# Substitutions in a minibinder against an Lpp-LpqN domain-containing protein

Target, an Lpp-LpqN domain-containing protein from Actinomycetes: MSTDEIRAIELLSRVSYGRVATSMRAMPFVAPARHIVADGRVLLRLHRGLGYHRACNGSVVAYGADNFSSGSANLWSVQFTGTAEIVEPTAEELAEFGTEPELVDGEAFDPVYMRIEPQFVTVHALDYASETPGTRPAPHSVRRHLHHVA

Starting design, a minibinder of 63 residues: GHMTRAEFIMEALKSFFRVLAMGTAKGLREGEVTRDEVEADVREEFSEVDADIFLEALDEAMQ

The site lay across several target strands and their adjoining loops. In binder helix 1, Phe8 and Ile9 met target Phe68 and Leu75, while binder Phe16 covered a strand surface that included target Ala21, Ala62 and Gly64. Helices 2 and 3 and the binder's loops gathered around a target loop bearing Ala26, Met27 and Pro28.

Nothing was measured in the laboratory: all structures were predicted, and each outcome was judged from the computed interface. Each variant was made from, and compared with, the best design up to that point, called the working design.

Variant 1. Glu32Asp left predicted binding about the same and was not kept. In a binder loop, Glu32 had only grazed target Arg25 and Ala26, and the shorter aspartate made no persistent contact, so there was probably little to lose.

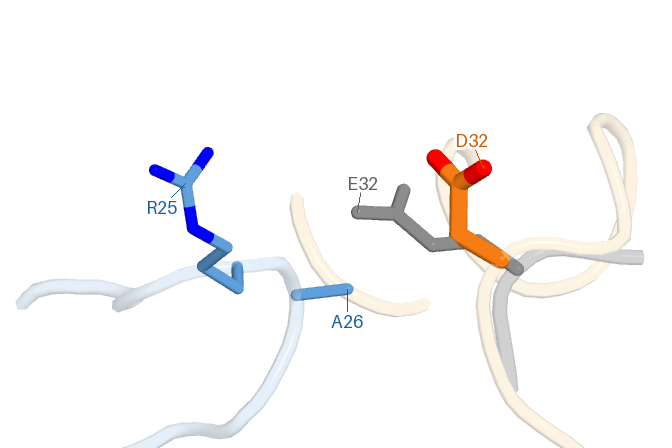
Glu32Asp near target Arg25 and Ala26, with the old side chain in gray, the new one in orange and target residues in blue. The close-ups each come from a single predicted structure, whose polar contacts are dashed; a bond that most other predictions lack is treated as absent in the text.

Variant 2. Leu20Tyr was predicted to weaken binding and was dropped. Leu20, in helix 1, had rested against target Ala21, Thr22 and Pro28. The variant could not be placed reliably on the target, possibly because this spot had too little room for an aromatic ring.

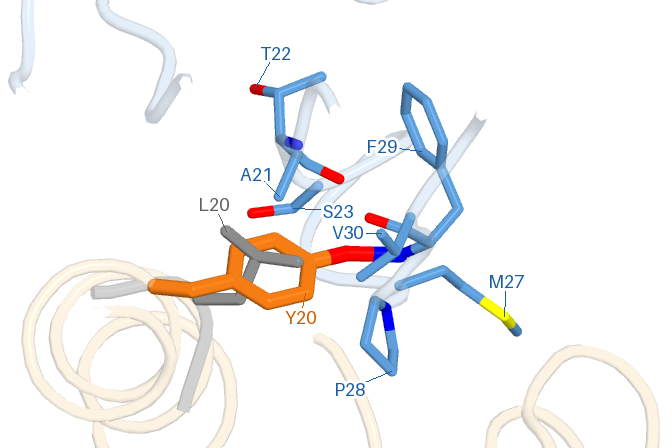
Leu20Tyr with target Ala21, Thr22, Pro28 and their neighbours.

Variant 3. With Asp41Tyr the modelled interface improved, and this became the working design. Asp41, in helix 2, had touched only target Met27; tyrosine lay against both Met27 and Pro28 and hydrogen-bonded to the Pro28 backbone. Binder Ser15 also gained hydrogen bonds to target Gln79. A ring with a hydroxyl plausibly suited the loop's nonpolar side chains and exposed backbone better than a carboxylate did.

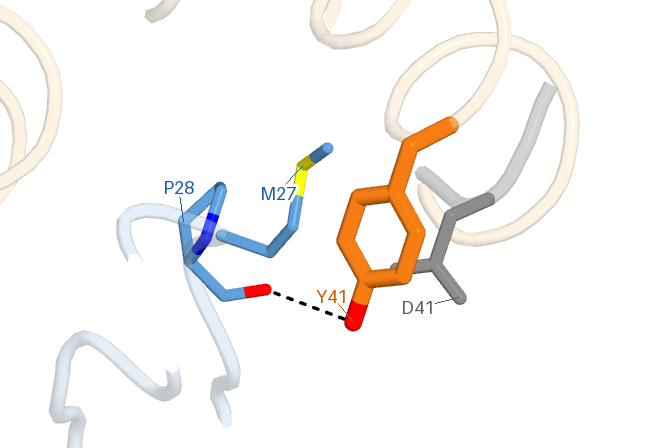
Asp41Tyr beside target Met27 and Pro28.

Variant 4. His2Asn made no appreciable difference to the prediction, so histidine stayed. Neither residue, in the binder's N-terminal loop, held a lasting contact with the target.

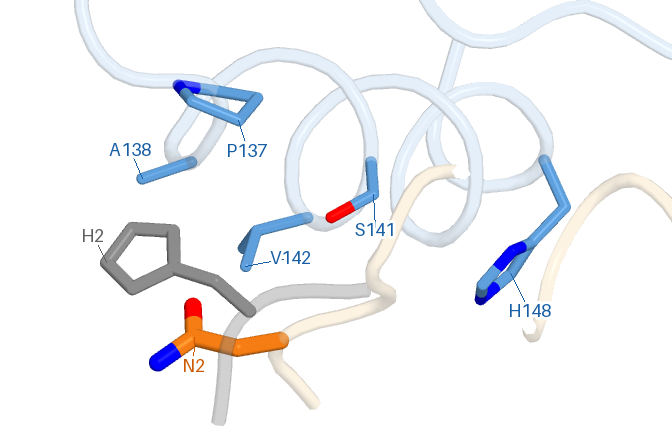
His2Asn with target Pro137, Ala138, Ser141, Val142 and His148.

Variant 5. Arg5Gln/Phe8Val/Phe16Tyr came out far behind in the prediction and was discarded. All three positions lay in helix 1. Arg5 had hydrogen-bonded to the backbone of target Ser72 and Ala73, Phe8 had nestled among target Phe68, Leu75 and His124 to Leu126, and Phe16 had covered the strands around target Ala62. No dependable binding geometry emerged. Lost hydrophobic packing or a buried hydroxyl could have contributed, but the effects could not be separated.

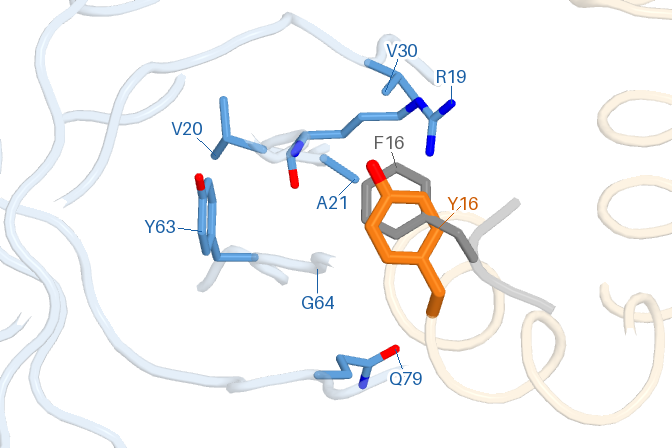
Phe16Tyr among target Arg19, Ala21, Tyr63, Gly64 and Gln79.

Variant 6. Phe8Val/Glu32Trp/Phe46Tyr was predicted to bind far more weakly and was rejected. Besides shrinking Phe8, it altered two binder loop residues: Glu32, then against target Arg25, and Phe46, against target Pro28 and Val30. The new contacts were too uncertain to read. Sharing Phe8Val with variant 5 made that substitution a suspect, although it was never tested alone.

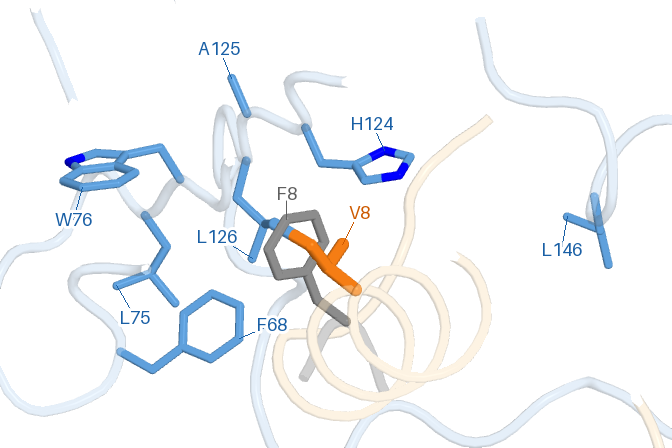
Phe8Val facing target Phe68, Leu75, His124 and Leu126.

Variant 7. Glu32Tyr came out level with the working design and was not adopted. Tyrosine gave up the contact with target Arg25 and found no stable replacement, again suggesting that this loop position contributed little.

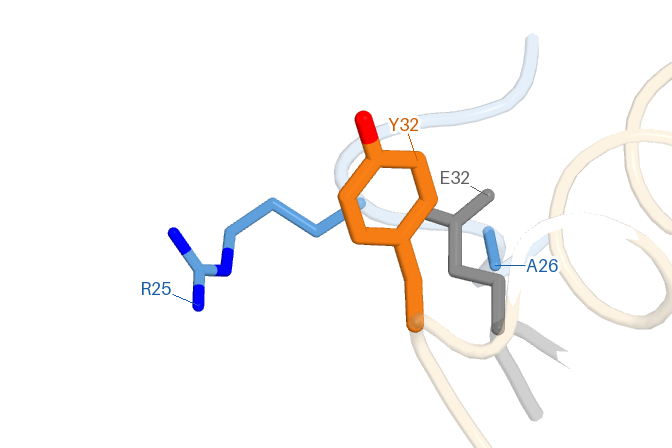
Glu32Tyr near target Arg25 and Ala26.

Variant 8. With Val42Glu the modelled interface deteriorated sharply, and valine was retained. Val42, in helix 2, had sat against target Pro28, and the variant had no well-defined placement. A likely cause was the cost of burying a charge in the nonpolar cluster around that proline.

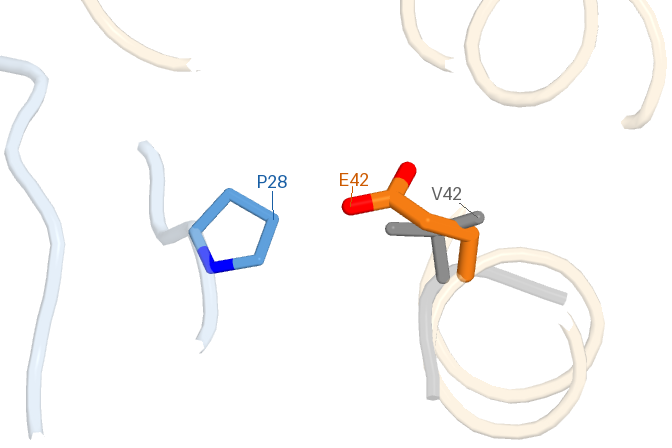
Val42Glu beside target Pro28.

Variant 9. Glu7Lys/Glu11Asp/Thr24Tyr was predicted to bind worse and was set aside. In helix 1, positions 7 and 11 had no regular target contact before or after. Thr24 had hydrogen-bonded to the backbone of target Ala26; tyrosine instead bonded to the backbone of target Met24 and Met27 and touched Ser23 and Ala26 to Pro28. Binder Val19 reached target Ala62, while binder Val38 lost target Met27. These contacts did not explain the decline, and no single substitution could be blamed.

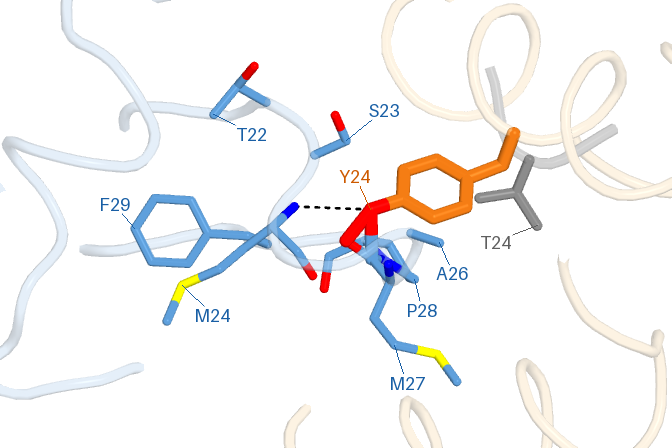
Thr24Tyr with target Ser23, Met24, Ala26, Met27 and Pro28.

Variant 10. Gly1Ser/Arg35Tyr/Phe54Tyr came out ahead in the prediction, and all three substitutions entered the working design. Position 1, at the N-terminus, and position 35, in helix 2, engaged the target consistently in neither form. In helix 3, Tyr54 leaned on target Pro28 as phenylalanine had. The contacts revealed neither the reason for the gain nor which substitution supplied it.

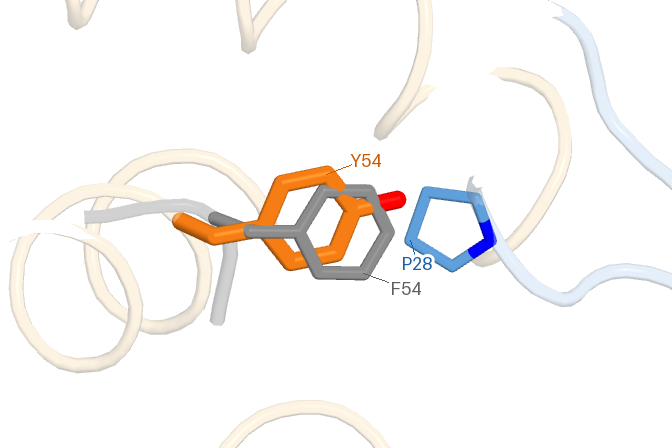
Phe54Tyr beside target Pro28.

Variant 11. Phe16Asp was predicted to weaken binding and was not kept. Aspartate formed a salt bridge with target Arg19 and stayed in contact with target Gln79, but lost the ring's packing against target Ala21, Ala62, Tyr63 and Gly64. The binder shifted, and its Ser15 lost the hydrogen bonds to target Gln79. An ion pair apparently could not replace broad coverage of the strands.

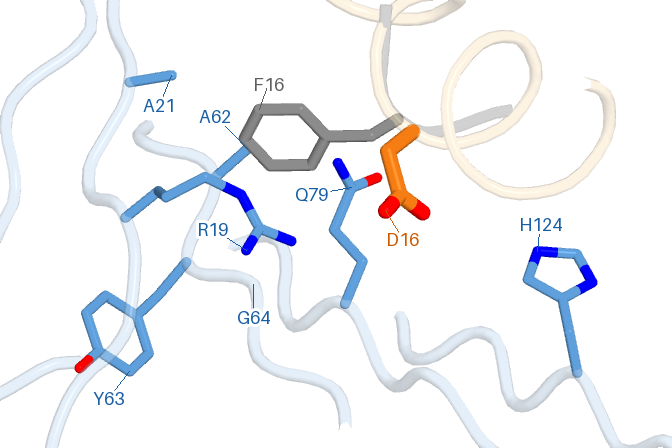
Phe16Asp among target Arg19, Ala21, Ala62, Gly64 and Gln79.

Variant 12. Arg5Ile/Phe8Ile/Phe16Leu fell far behind in the prediction and was discarded. It removed the arginine that bonded to the target backbone at Ser72 and Ala73, along with the helix 1 rings facing target Phe68 and Ala62. No trustworthy arrangement of the complex resulted. All the replacements were hydrophobic, which suggested that shape or hydrogen bonding also mattered somewhere among these positions.

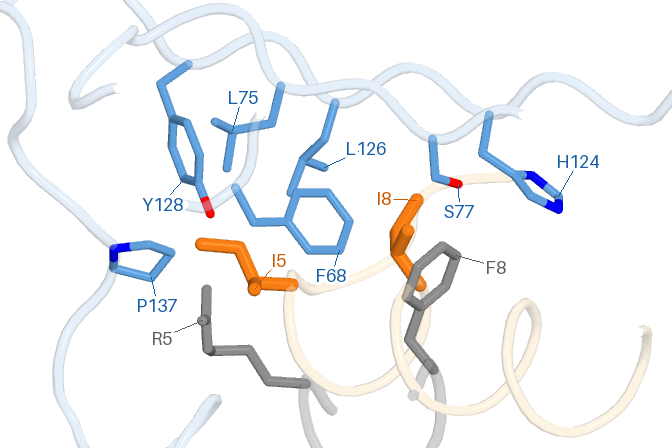
Arg5Ile/Phe8Ile with target Phe68, Leu75, His124 and Leu126.

Variant 13. Val33Trp was predicted to bind much worse, so valine stayed. In its binder loop, Val33 had touched target Ala26; tryptophan met target Met27 and hydrogen-bonded to the Arg25 backbone. Binder Glu32 gained a salt bridge with target Arg25, and binder Arg5 traded a backbone partner, target Ala73, for Phe68. Binder Val42, however, lost target Pro28, so the bulky indole may have disturbed the fit around the target loop.

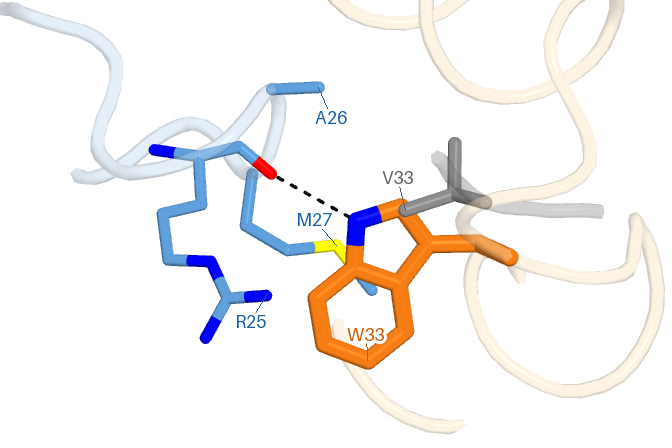
Val33Trp next to target Arg25, Ala26 and Met27.

Variant 14. Ala12His made the modelled interface deteriorate greatly and was rejected. In helix 1, histidine kept alanine's contact with target Phe68 and added packing and a hydrogen bond with target Ser77, while binder Ser15 lost its bond to target His124. That exchange alone hardly explained so large a decline; crowding or burial of a polar ring may have been responsible.

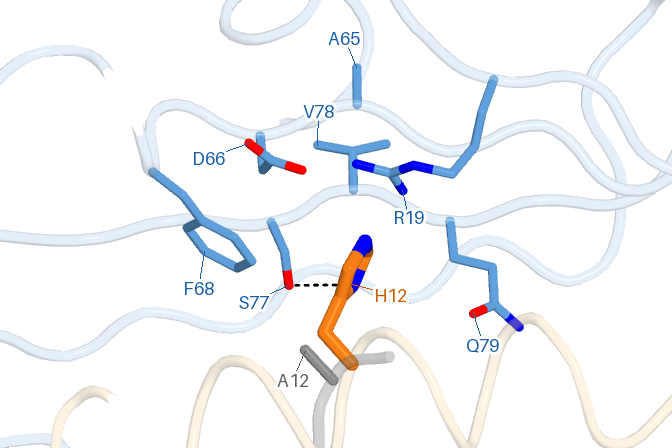
Ala12His with target Phe68, Ser77, Gln79 and nearby residues.

Variant 15. Leu20Ala was predicted to strengthen binding and was carried into the working design. Alanine still touched target Thr22 and Pro28, though no longer Ala21. Binder Phe16 gained target Val20 and Val30 while losing its packing against Gln79, binder Val19 reached target Val60, and binder Ser15 lost its bond to target His124. Together with variant 2, this suggested that a small residue here let helix 1 settle better onto the strands.

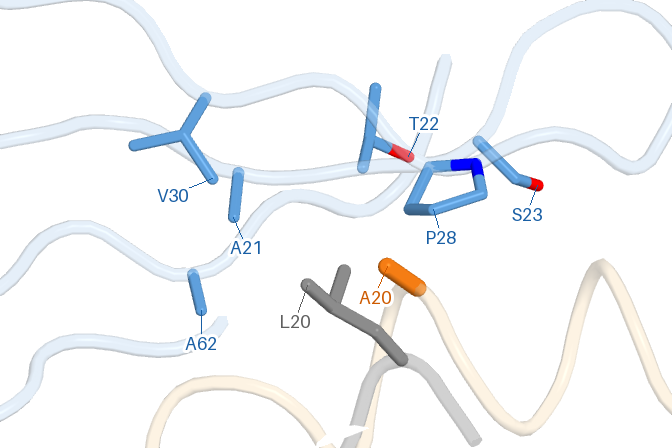
Leu20Ala with target Ala21, Thr22, Pro28 and Val30.

Variant 16. Met3Glu left the prediction essentially unchanged and was not retained. Met3, in the N-terminal loop, had only brushed target Leu126 and Val149, and glutamate made no sustained contact. Binder Ser1 gained a backbone hydrogen bond to target Tyr128 and binder Thr4 met target Leu126, without evident benefit.

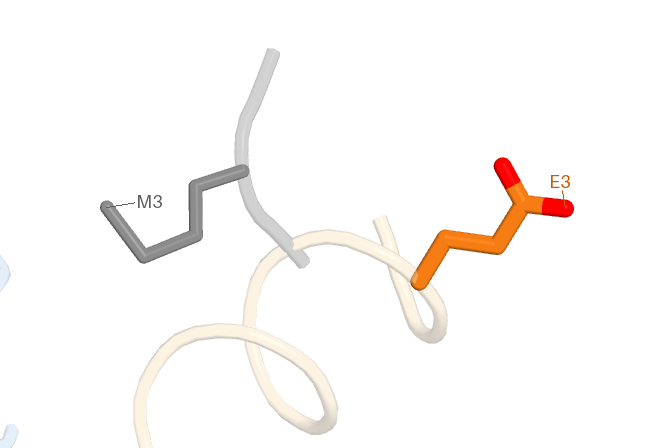
Met3Glu, with the old binder laid onto the new pose and no target residue close enough to be drawn.

Variant 17. Arg5Phe was predicted to bind about equally well, and the working design stood. Phenylalanine lost the hydrogen bond to the backbone of target Ser72, kept target Leu75 and added Leu126. Further along helix 1, Phe8 gained target Trp76, Ile9 lost target Leu75, Ala12 moved from target Phe68 to His124, and Ser15 touched target Gln79 without its hydrogen bond. The gains and losses appeared to cancel.

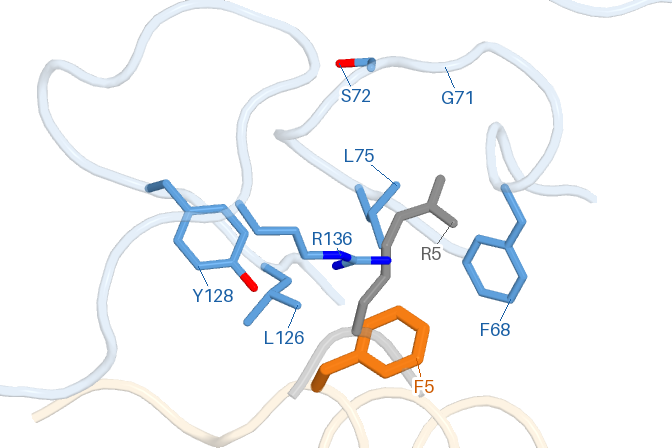
Arg5Phe near target Phe68, Ser72, Leu75 and Leu126.

The best design overall was variant 15, which carried Gly1Ser/Leu20Ala/Arg35Tyr/Asp41Tyr/Phe54Tyr. It was predicted to bind far better than the starting design, and its interface was modelled with confidence.

Final design: SHMTRAEFIMEALKSFFRVAAMGTAKGLREGEVTYDEVEAYVREEFSEVDADIYLEALDEAMQ

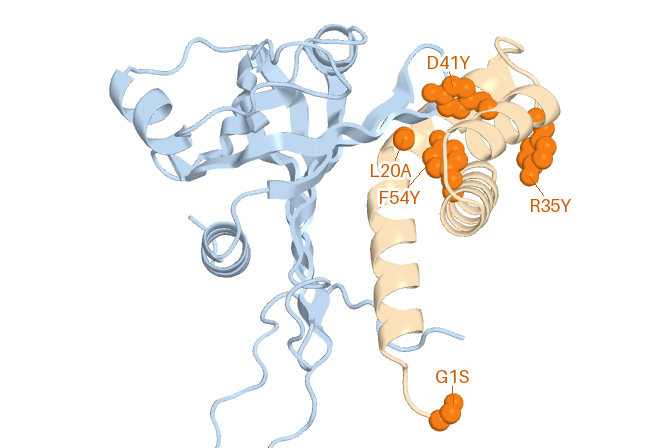
The whole final complex, with the target in pale blue, the binder in pale orange and the side chains that differ from the start as orange spheres.

For this target, the predictions favored a largely nonpolar helix lying close against the strands. Binder Phe8 filled the patch around target Phe68, Leu75 and Leu126, and binder Phe16 covered the surface around target Ala21, Ala62 and Gly64. Every variant that replaced either ring fell behind, although only Phe16Asp was tested alone. Alanine was preferred at binder positions 12 and 20, while position 5 accepted arginine or phenylalanine.

Around target Met27 and Pro28, the predictions favored tyrosine at binder position 41, offering both packing and a hydrogen bond to the backbone, with valines at 33 and 42. Aromatic residues at 46 and 54 completed this cluster, though neither position was tested alone. The substitutions tried singly at binder positions 2, 3 and 32 mattered little. The changes to avoid, according to the predictions, were bulky rings at 12, 20 and 33 and acidic side chains at 16 and 42, even where they brought a new hydrogen bond or salt bridge.